# The interface between a helical minibinder and a probable zinc-binding protein

The starting design is a 72-residue minibinder with two helices joined by a loop. It lies against a probable zinc-binding domain-containing protein from Nostocales. The structures and binding outcomes described here are all computed, not measured.

Target sequence: MSIKKKARKTANPQRKKTQKKRQQILGDKIIVNFAKLSEASKRSYGIPSYYESYTYNCIACGKDFQFSASLQQQWYEEKKKYFWMRPNKCGVCYEESLQLKREIATFPKLLRTSLTIDELKEMLAKLEKFNLLSKNKFDSSLYNRIKKY

Starting binder: LLEMVRRMKTITMRMLQRAHEADQEIMNRNDGTDNPAEMDEEDREMMEMYLEMLLDLSEIMFILDEIEERLQ

Computed backbone of the complex, before any changes:
């Protein structure tokens, strides 16, 4: 089946009849509060009755990570993200990306100061790592400024 | 007639899937953000276009579901 965005396996008719028992086993289902979804999400076809945790690959590290029901609720109901968009990085890679972004934002100011060779190498390594985590977010102009320092 | 409606639903759902994947790809190349202020202008315009398309395709699906229900 080519519909990957729903990511949830459709329950067969027999699974629907036994859902009461399996809801206790899964424990992490959360009923979708349709009223709290973004306006675009409310107009979307195929919104499910509940969030179920599911797993997919982090684009940065390639490891599987869980998009839990509680994170889905926060993402779609509190942050108002469009229902069919999901995070592309696991929490670890996301946090690393944010930290590197904050550090890299200081680099233009640092280039006006006295920097050692080791400091310059560390700055270049952080730009390279950020590119790996963020895919296609390489700031070549800043990289070249550091190289020319 | 019913079979025709079901074929249209299949085609429309495939178009929805492709448009959703395109939106996710735009988000991915913008560091996982859907914040317009954090996107370049071309990507922001493209995402808006796909969102409009997705909402139109969703409307078509709602209509096709209604027609299918009446034919059954």
């Amino acid at each position: 089946m080519s519909i990957k965005k729903k990511a949830r396996k459709t329950a067969n008719p027999q699974r629907k009849k036994t859902q009461k028992k399996r809801q206790q086993i899964l424990g992490d289902k959360i009923i979708v509060n349709f009223a709290k979804l973004s306006e675009a999400s409310k107009r979307s076809y195929g919104i499910p009755s509940y969030y179920e945790s599911y797993t997919y690959n982090c684009i940065a590290c390639g490891k599987d990570f869980q998009f839990s029901a509680s994170l889905q609720q926060q993402w779609y109901e509190e942050k108002k993200k469009y229902f069919w968009m999901r995070p592309n990085k696991c929490g670890v890679c996301y946090e690393e990306s944010l930290q590197l972004k904050r550090e890299i934002a200081t680099f233009p100011k640092l280039l006006r100061t006295s920097l050692t060779i080791d400091e310059l190498k560390e700055m270049l390594a952080k730009l390279e790592k950020f590119n790996l985590l963020s895919k296609n977010k390489f700031d070549s102009s800043l990289y070249n400024r550091i190289k020319k320092y | 007639l019913l079979e025709m409606v079901r074929r249209m639903k299949t085609i429309t759902m495939r178009m929805l899937q492709r448009a959703h994947e395109a939106d996710q790809e735009i988000m991915n190349r913008n560091d996982g953000t859907d914040n317009p202020a954090e996107m370049d202008e071309e990507d922001r315009e493209m995402m808006e276009m796909y969102l409009e398309m997705l909402l139109d395709l969703s409307e078509i699906m709602f209509i096709l579901d209604e027609i299918e229900e009446r034919l059954q």

The binder's first helix runs past target Trp84, Met85 and Asn88. Its loop forms salt bridges from Asp31 to target Lys89 and from Asp34 to target Lys81, while its second helix covers target Tyr82, Ala40, Arg43, Ser44 and Tyr45. Each variant carries mutations in the binder and is compared with the parent, the best design up to that point.

## Around target Ser44 and Tyr45

Mutating His20 to Arg in the first helix gives a better predicted binder. Histidine only rests against target Trp84. Arginine keeps that contact and adds hydrogen bonds to target Ser44 and the Tyr45 backbone. Its longer reach and hydrogen-bond donors probably account for the gain, although binder Asn28 loses contacts with target Ile59 and Asn88. This variant becomes the parent.

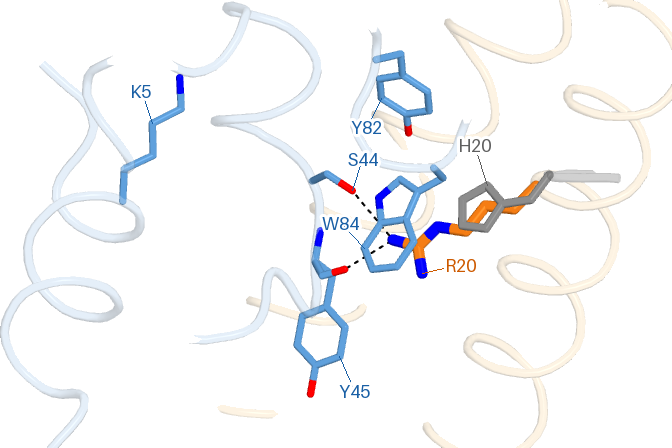
His20 to Arg near target Ser44, Tyr45 and Trp84, with the old side chain gray, the new one orange and target residues blue. Each close-up shows one of several predicted models, with close polar atoms joined by dashes; a bond that most other predictions lack is treated as absent in the text.

Phe62 to Arg, in the second helix, leaves predicted binding about the same. Arginine still lies against target Tyr45 but trades packing on Ser44 for hydrogen bonds to the Arg43 and Ser44 backbone. The exchange appears even, and Phe62 stays.

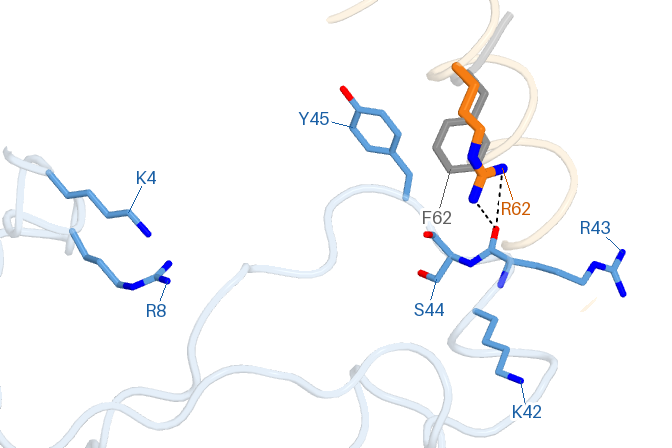
Phe62 to Arg beside target Arg43, Ser44 and Tyr45.

## The loop and its flanking helices

Met27 to Tyr, Asn28 to Asp, Gly32 to Gln and Ala37 to Glu together make a better predicted binder. Gly32 only grazes target Asn88, whereas glutamine packs against Pro87 and Asn88 and hydrogen-bonds to the Arg86 and Asn88 backbone. Asp28 packs against and hydrogen-bonds to target Asn88, replacing a bond made through the binder backbone. Tyr27 keeps target Met85 but loses Trp75, and position 37 has no lasting contact either way. The new glutamine contacts are a plausible cause, though no mutation is isolated. All four are carried forward.

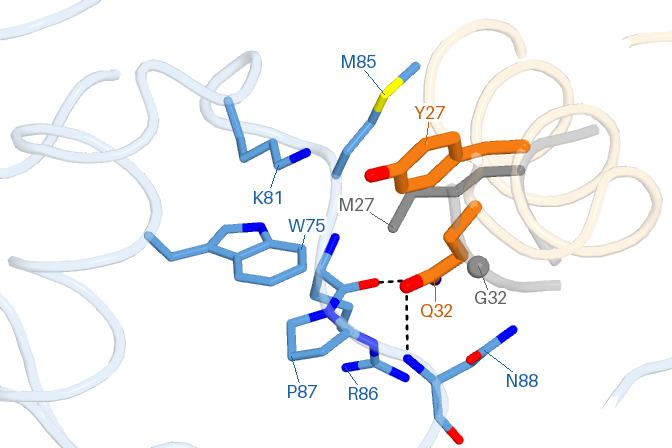
Met27 to Tyr and Gly32 to Gln near target Trp75, Met85, Arg86, Pro87 and Asn88.

With Leu16 to Ile, Arg20 to Pro, Leu51 to Ile and Ser58 to Asn, the variant is a far poorer predicted binder and cannot be placed reliably on the target. In the parent, Leu16 brushes target Tyr45, Leu51 meets Tyr82, and Arg20 and Ser58 both hydrogen-bond to the Tyr45 backbone. Proline is the likeliest culprit, since it removes the arginine and tends to break helices, but the other mutations may contribute. None is kept.

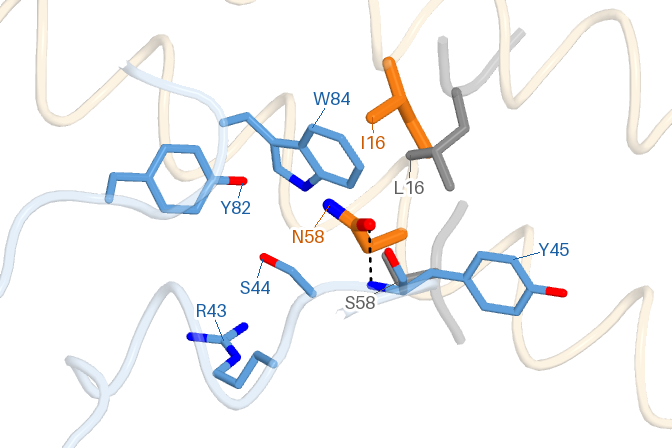
Ser58 to Asn and Leu16 to Ile near target Arg43, Ser44 and Tyr45.

## Packing along the helices

Tyr27 to Trp with Phe62 to His yields a comparable predicted binder. Tryptophan meets target Met85 as tyrosine does, and histidine keeps Tyr45 while losing Ser44. Both sites seem to accept different rings, and the parent stands.

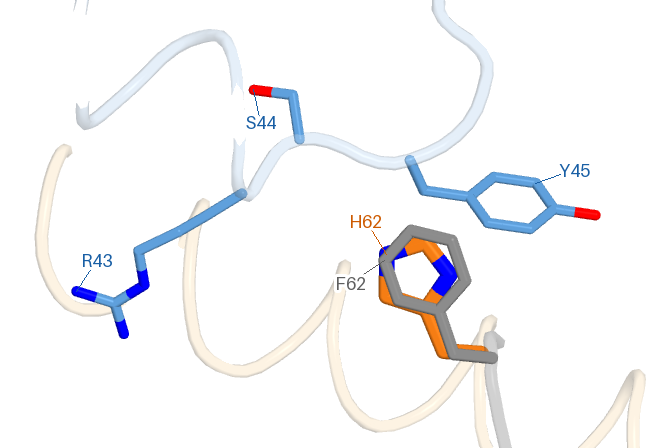
Phe62 to His beside target Arg43, Ser44 and Tyr45.

A better predicted binder results from Leu54 to Ser and Leu55 to Tyr in the second helix. Serine gives up most of the packing on target Tyr82, while tyrosine covers Ala40 and Arg43 as leucine did. Elsewhere, binder Gln24 gains packing on target Met85, and binder Arg20 and Phe62 lose their contacts with target Ser44. These contacts do not clearly explain the gain. Both mutations enter the parent.

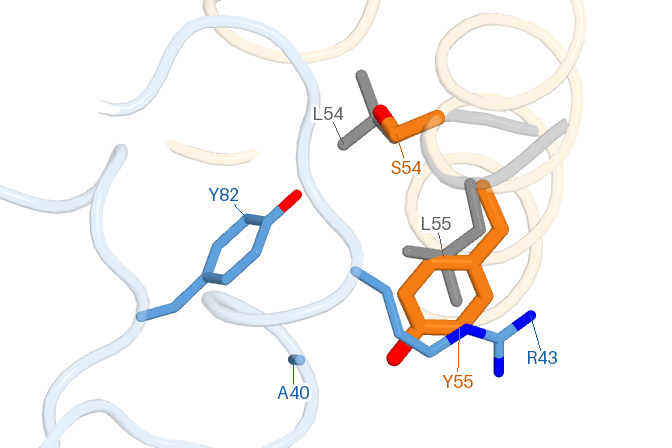
Leu55 to Tyr and Leu54 to Ser near target Ala40, Arg43 and Tyr82, with the old binder laid onto the new pose.

Glu38 to Asp with Tyr55 to Phe is neither a better nor a poorer predicted binder. Phenylalanine still covers target Ala40 and Arg43, suggesting that the hydroxyl is dispensable. The shorter Asp38 loses the loop's salt bridge to target Lys101, but binder Asp31 picks up that lysine and may compensate. Neither mutation is retained.

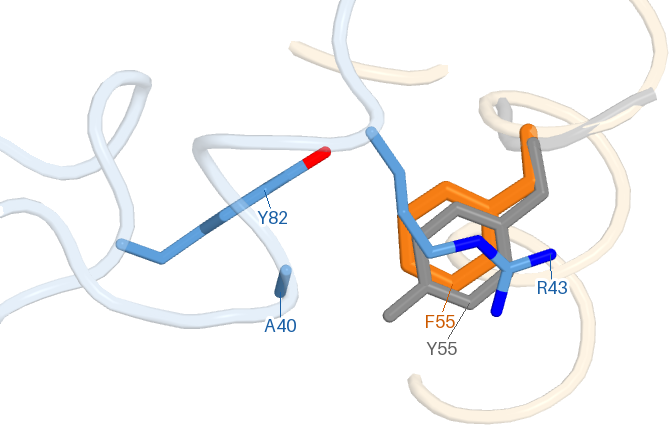
Tyr55 to Phe near target Ala40, Arg43 and Tyr82.

Asp23 to Asn, in the first helix, also leaves the prediction essentially unchanged. Both residues pack against target Met85, so the negative charge appears unnecessary here. Asp23 remains.

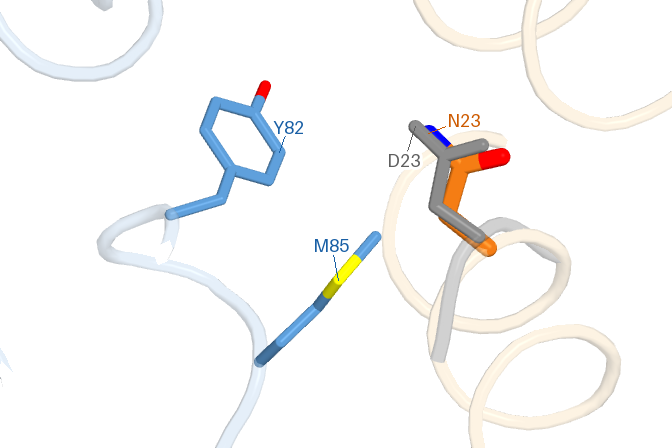
Asp23 to Asn near target Tyr82 and Met85.

## The loop against target Arg86 to Lys89

Asp31 to Thr with Glu69 to Asp is a poorer predicted binder. Asp31 forms a salt bridge with target Lys89, hydrogen-bonds to Ser134 and packs against Lys137; the neutral threonine only packs against Asn88. The binder shifts, and its Gln32 loses contact with target Arg86 and Pro87. Because position 69 makes no lasting contact, losing the charge at 31 is the likelier cause. The parent is kept.

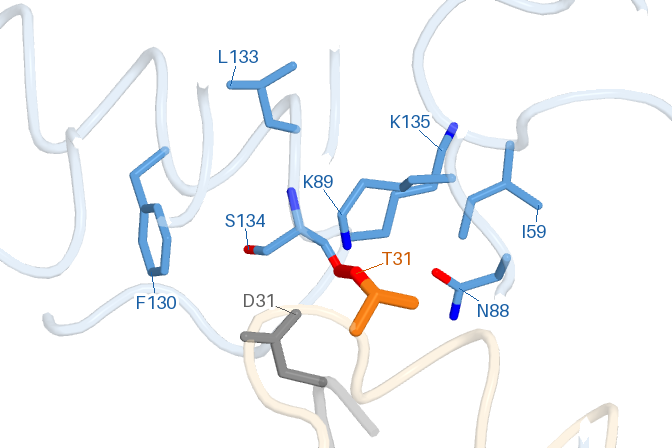
Asp31 to Thr near target Asn88, Lys89 and Ser134.

Combining Arg20 to Leu, Asp28 to Asn, Gln32 to Gly and Tyr55 to Leu produces a poorer predicted binder. Leu20 still meets target Trp84 but cannot offer a side-chain hydrogen bond to Tyr45. Asn28 and Gly32 merely skim target Asn88, while Leu55 keeps Ala40 and Arg43. The binder moves, and its Asp23 and Gln24 lose target Met85. The lost hydrogen bonds probably matter, though their effects cannot be separated, and the variant is dropped.

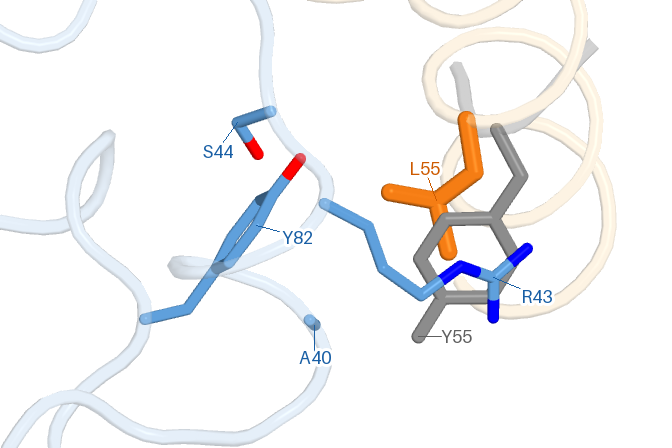
Tyr55 to Leu near target Ala40, Arg43 and Ser44.

Asp23 to Lys with Gln32 to Lys is likewise a poorer predicted binder and is set aside. Lys23 leaves target Met85 to hydrogen-bond with Tyr82. Lys32 packs against target Asn88 and Tyr94 without glutamine's backbone bonds. The binder shifts and its Glu38 loses target Lys101. Added positive charge may also be unwelcome near this lysine-rich surface.

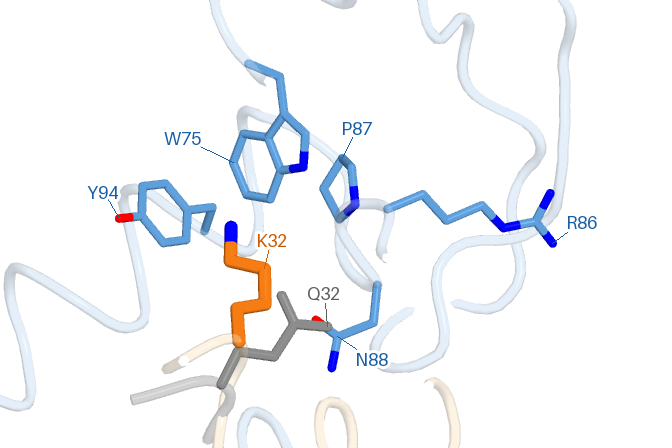
Gln32 to Lys near target Arg86, Pro87, Asn88 and Tyr94.

The variant carrying Tyr27 to Met, Asp31 to Tyr, Gln32 to Tyr and Ser58 to Asn is a poorer predicted binder. Met27 keeps target Met85, and Asn58 adds a bond to the target Arg43 backbone while retaining the one to Tyr45. However, Tyr31 trades the Lys89 salt bridge for packing on target Phe130 and Ser134, Tyr32 finds no stable partner, and the binder shifts. Aromatic bulk seems a poor substitute for the loop's polar contacts, and the parent stands.

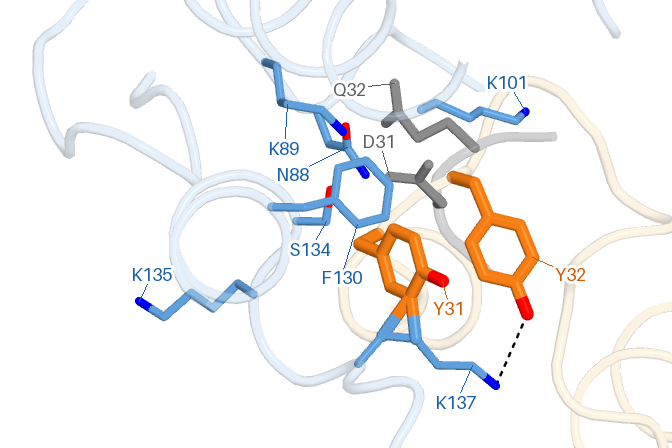
Asp31 to Tyr and Gln32 to Tyr near target Asn88, Lys89, Phe130 and Ser134.

## The second helix and the Gln24 and Gln32 contacts

Arg6 to Lys, Tyr55 to Leu, Asp56 to Ile and Phe62 to Arg give an equivalent predicted binder, which is not adopted. Positions 6 and 56 make no lasting contacts. Leu55 keeps target Arg43 but loses Ala40, and Arg62 adds a bond to the Arg43 backbone while staying on Tyr45. A ring at 55 therefore seems inessential, at least in this combination.

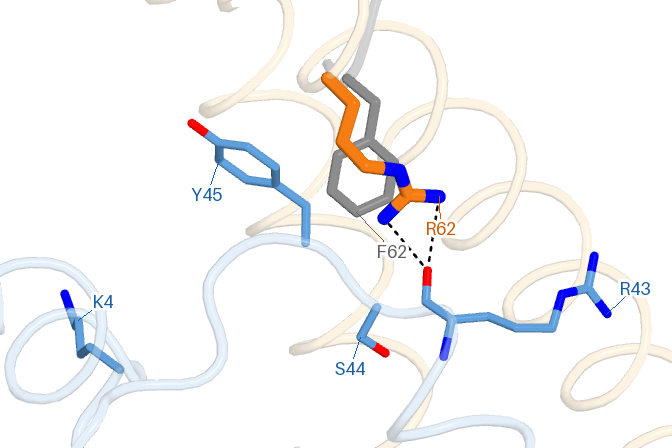
Phe62 to Arg near target Arg43, Ser44 and Tyr45.

Predicted binding is again about level after Gln24 to Thr, Phe62 to Trp, Glu69 to Ile and Arg70 to Ile. Thr24 hydrogen-bonds to the target backbone at Trp84 instead of Arg86 and loses Met85. Trp62 spreads from target Tyr45 onto Arg43 and Ser44, while positions 69 and 70 remain without stable partners. Gains and losses may cancel, and the parent is unchanged.

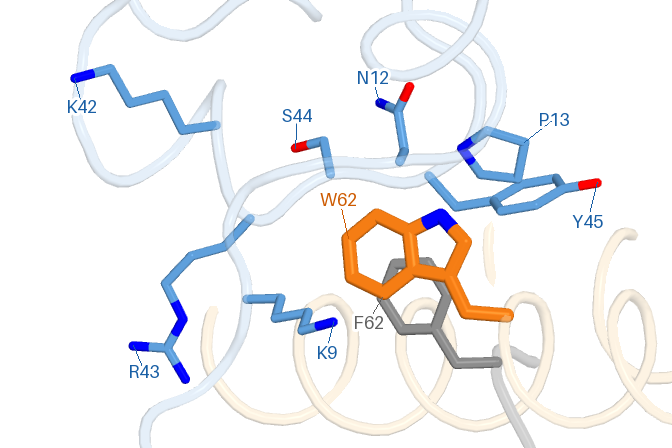
Phe62 to Trp beside target Arg43, Ser44 and Tyr45.

Gln32 to Arg with Glu69 to Gln makes a poorer predicted binder and is discarded. Arginine packs against target Trp75, Pro87 and Tyr94 but lacks glutamine's bonds to the Arg86 and Asn88 backbone. Since position 69 again has no stable partner, this is the clearest suggestion that those bonds matter.

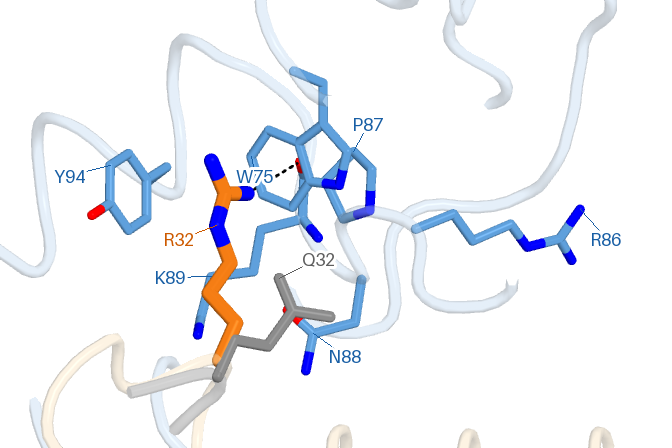
Gln32 to Arg near target Trp75, Pro87, Asn88 and Tyr94.

Asn30 to Ser, Gln32 to Tyr, Met61 to Leu and Phe62 to Tyr also give a poorer predicted binder. The Ser30 backbone hydrogen-bonds to target Lys137, which Asn30 only grazed. Leu61 and Tyr62 keep target Tyr45, and Tyr62 adds packing on Asn12 and a bond to the Ser44 backbone. Tyr32 loses glutamine's bonds, however, and as the binder shifts, its Asp28 loses the bond to target Asn88. The loop losses plausibly outweigh the gains, and the parent is retained.

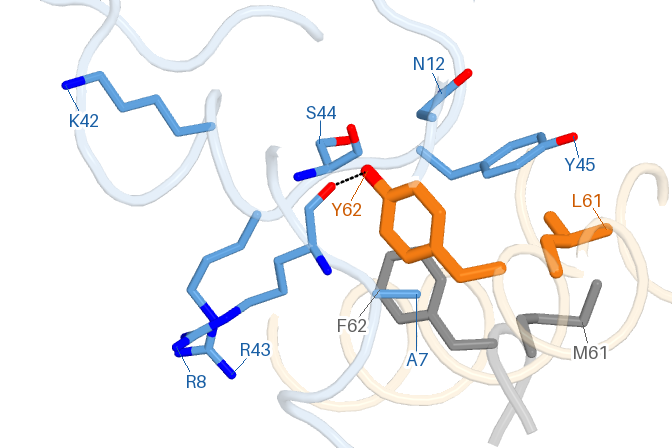
Phe62 to Tyr and Met61 to Leu near target Asn12, Ser44 and Tyr45.

## What the target favors

The best design carries Arg20, Tyr27, Asp28, Gln32, Glu37, Ser54 and Tyr55. It is a far better predicted binder than the starting design, and its interface is modelled with confidence.

Final binder: LLEMVRRMKTITMRMLQRAREADQEIYDRNDQTDNPEEMDEEDREMMEMYLEMSYDLSEIMFILDEIEERLQ

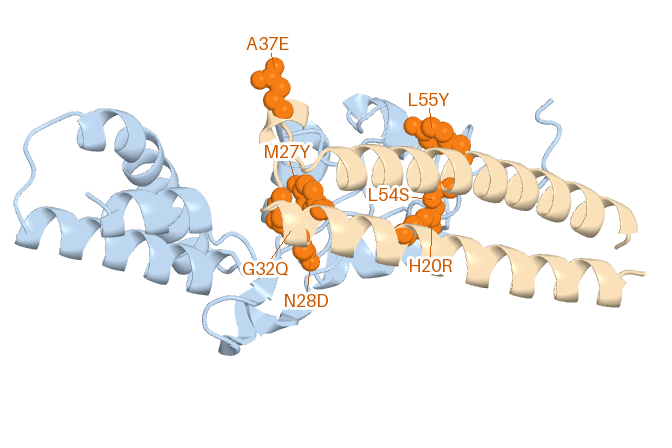
The final complex, with the target pale blue, the binder pale orange and side chains that differ from the start shown as orange spheres.

The predictions favor well-placed polar side chains. Arginine at binder position 20 reaches the target Tyr45 backbone while lying on Trp84. Aspartate at 31 pairs with target Lys89, and glutamine at 32 bonds to the Arg86 and Asn88 backbone, with Asp28 alongside. Every variant replacing Asp31 or Gln32 is a poorer predicted binder, although each carries other mutations.

The packing sites appear more permissive. Position 27 accepts tyrosine or tryptophan against target Met85, position 55 a ring or leucine against Arg43, and position 62 several rings or arginine against Tyr45. Binder Met13, Ser58, Met61 and Asp65 also surround that tyrosine, though their individual importance is unresolved. The predictions argue against proline within the first helix, against losing the charge at 31, and against glycine, tyrosine or a basic residue at 32.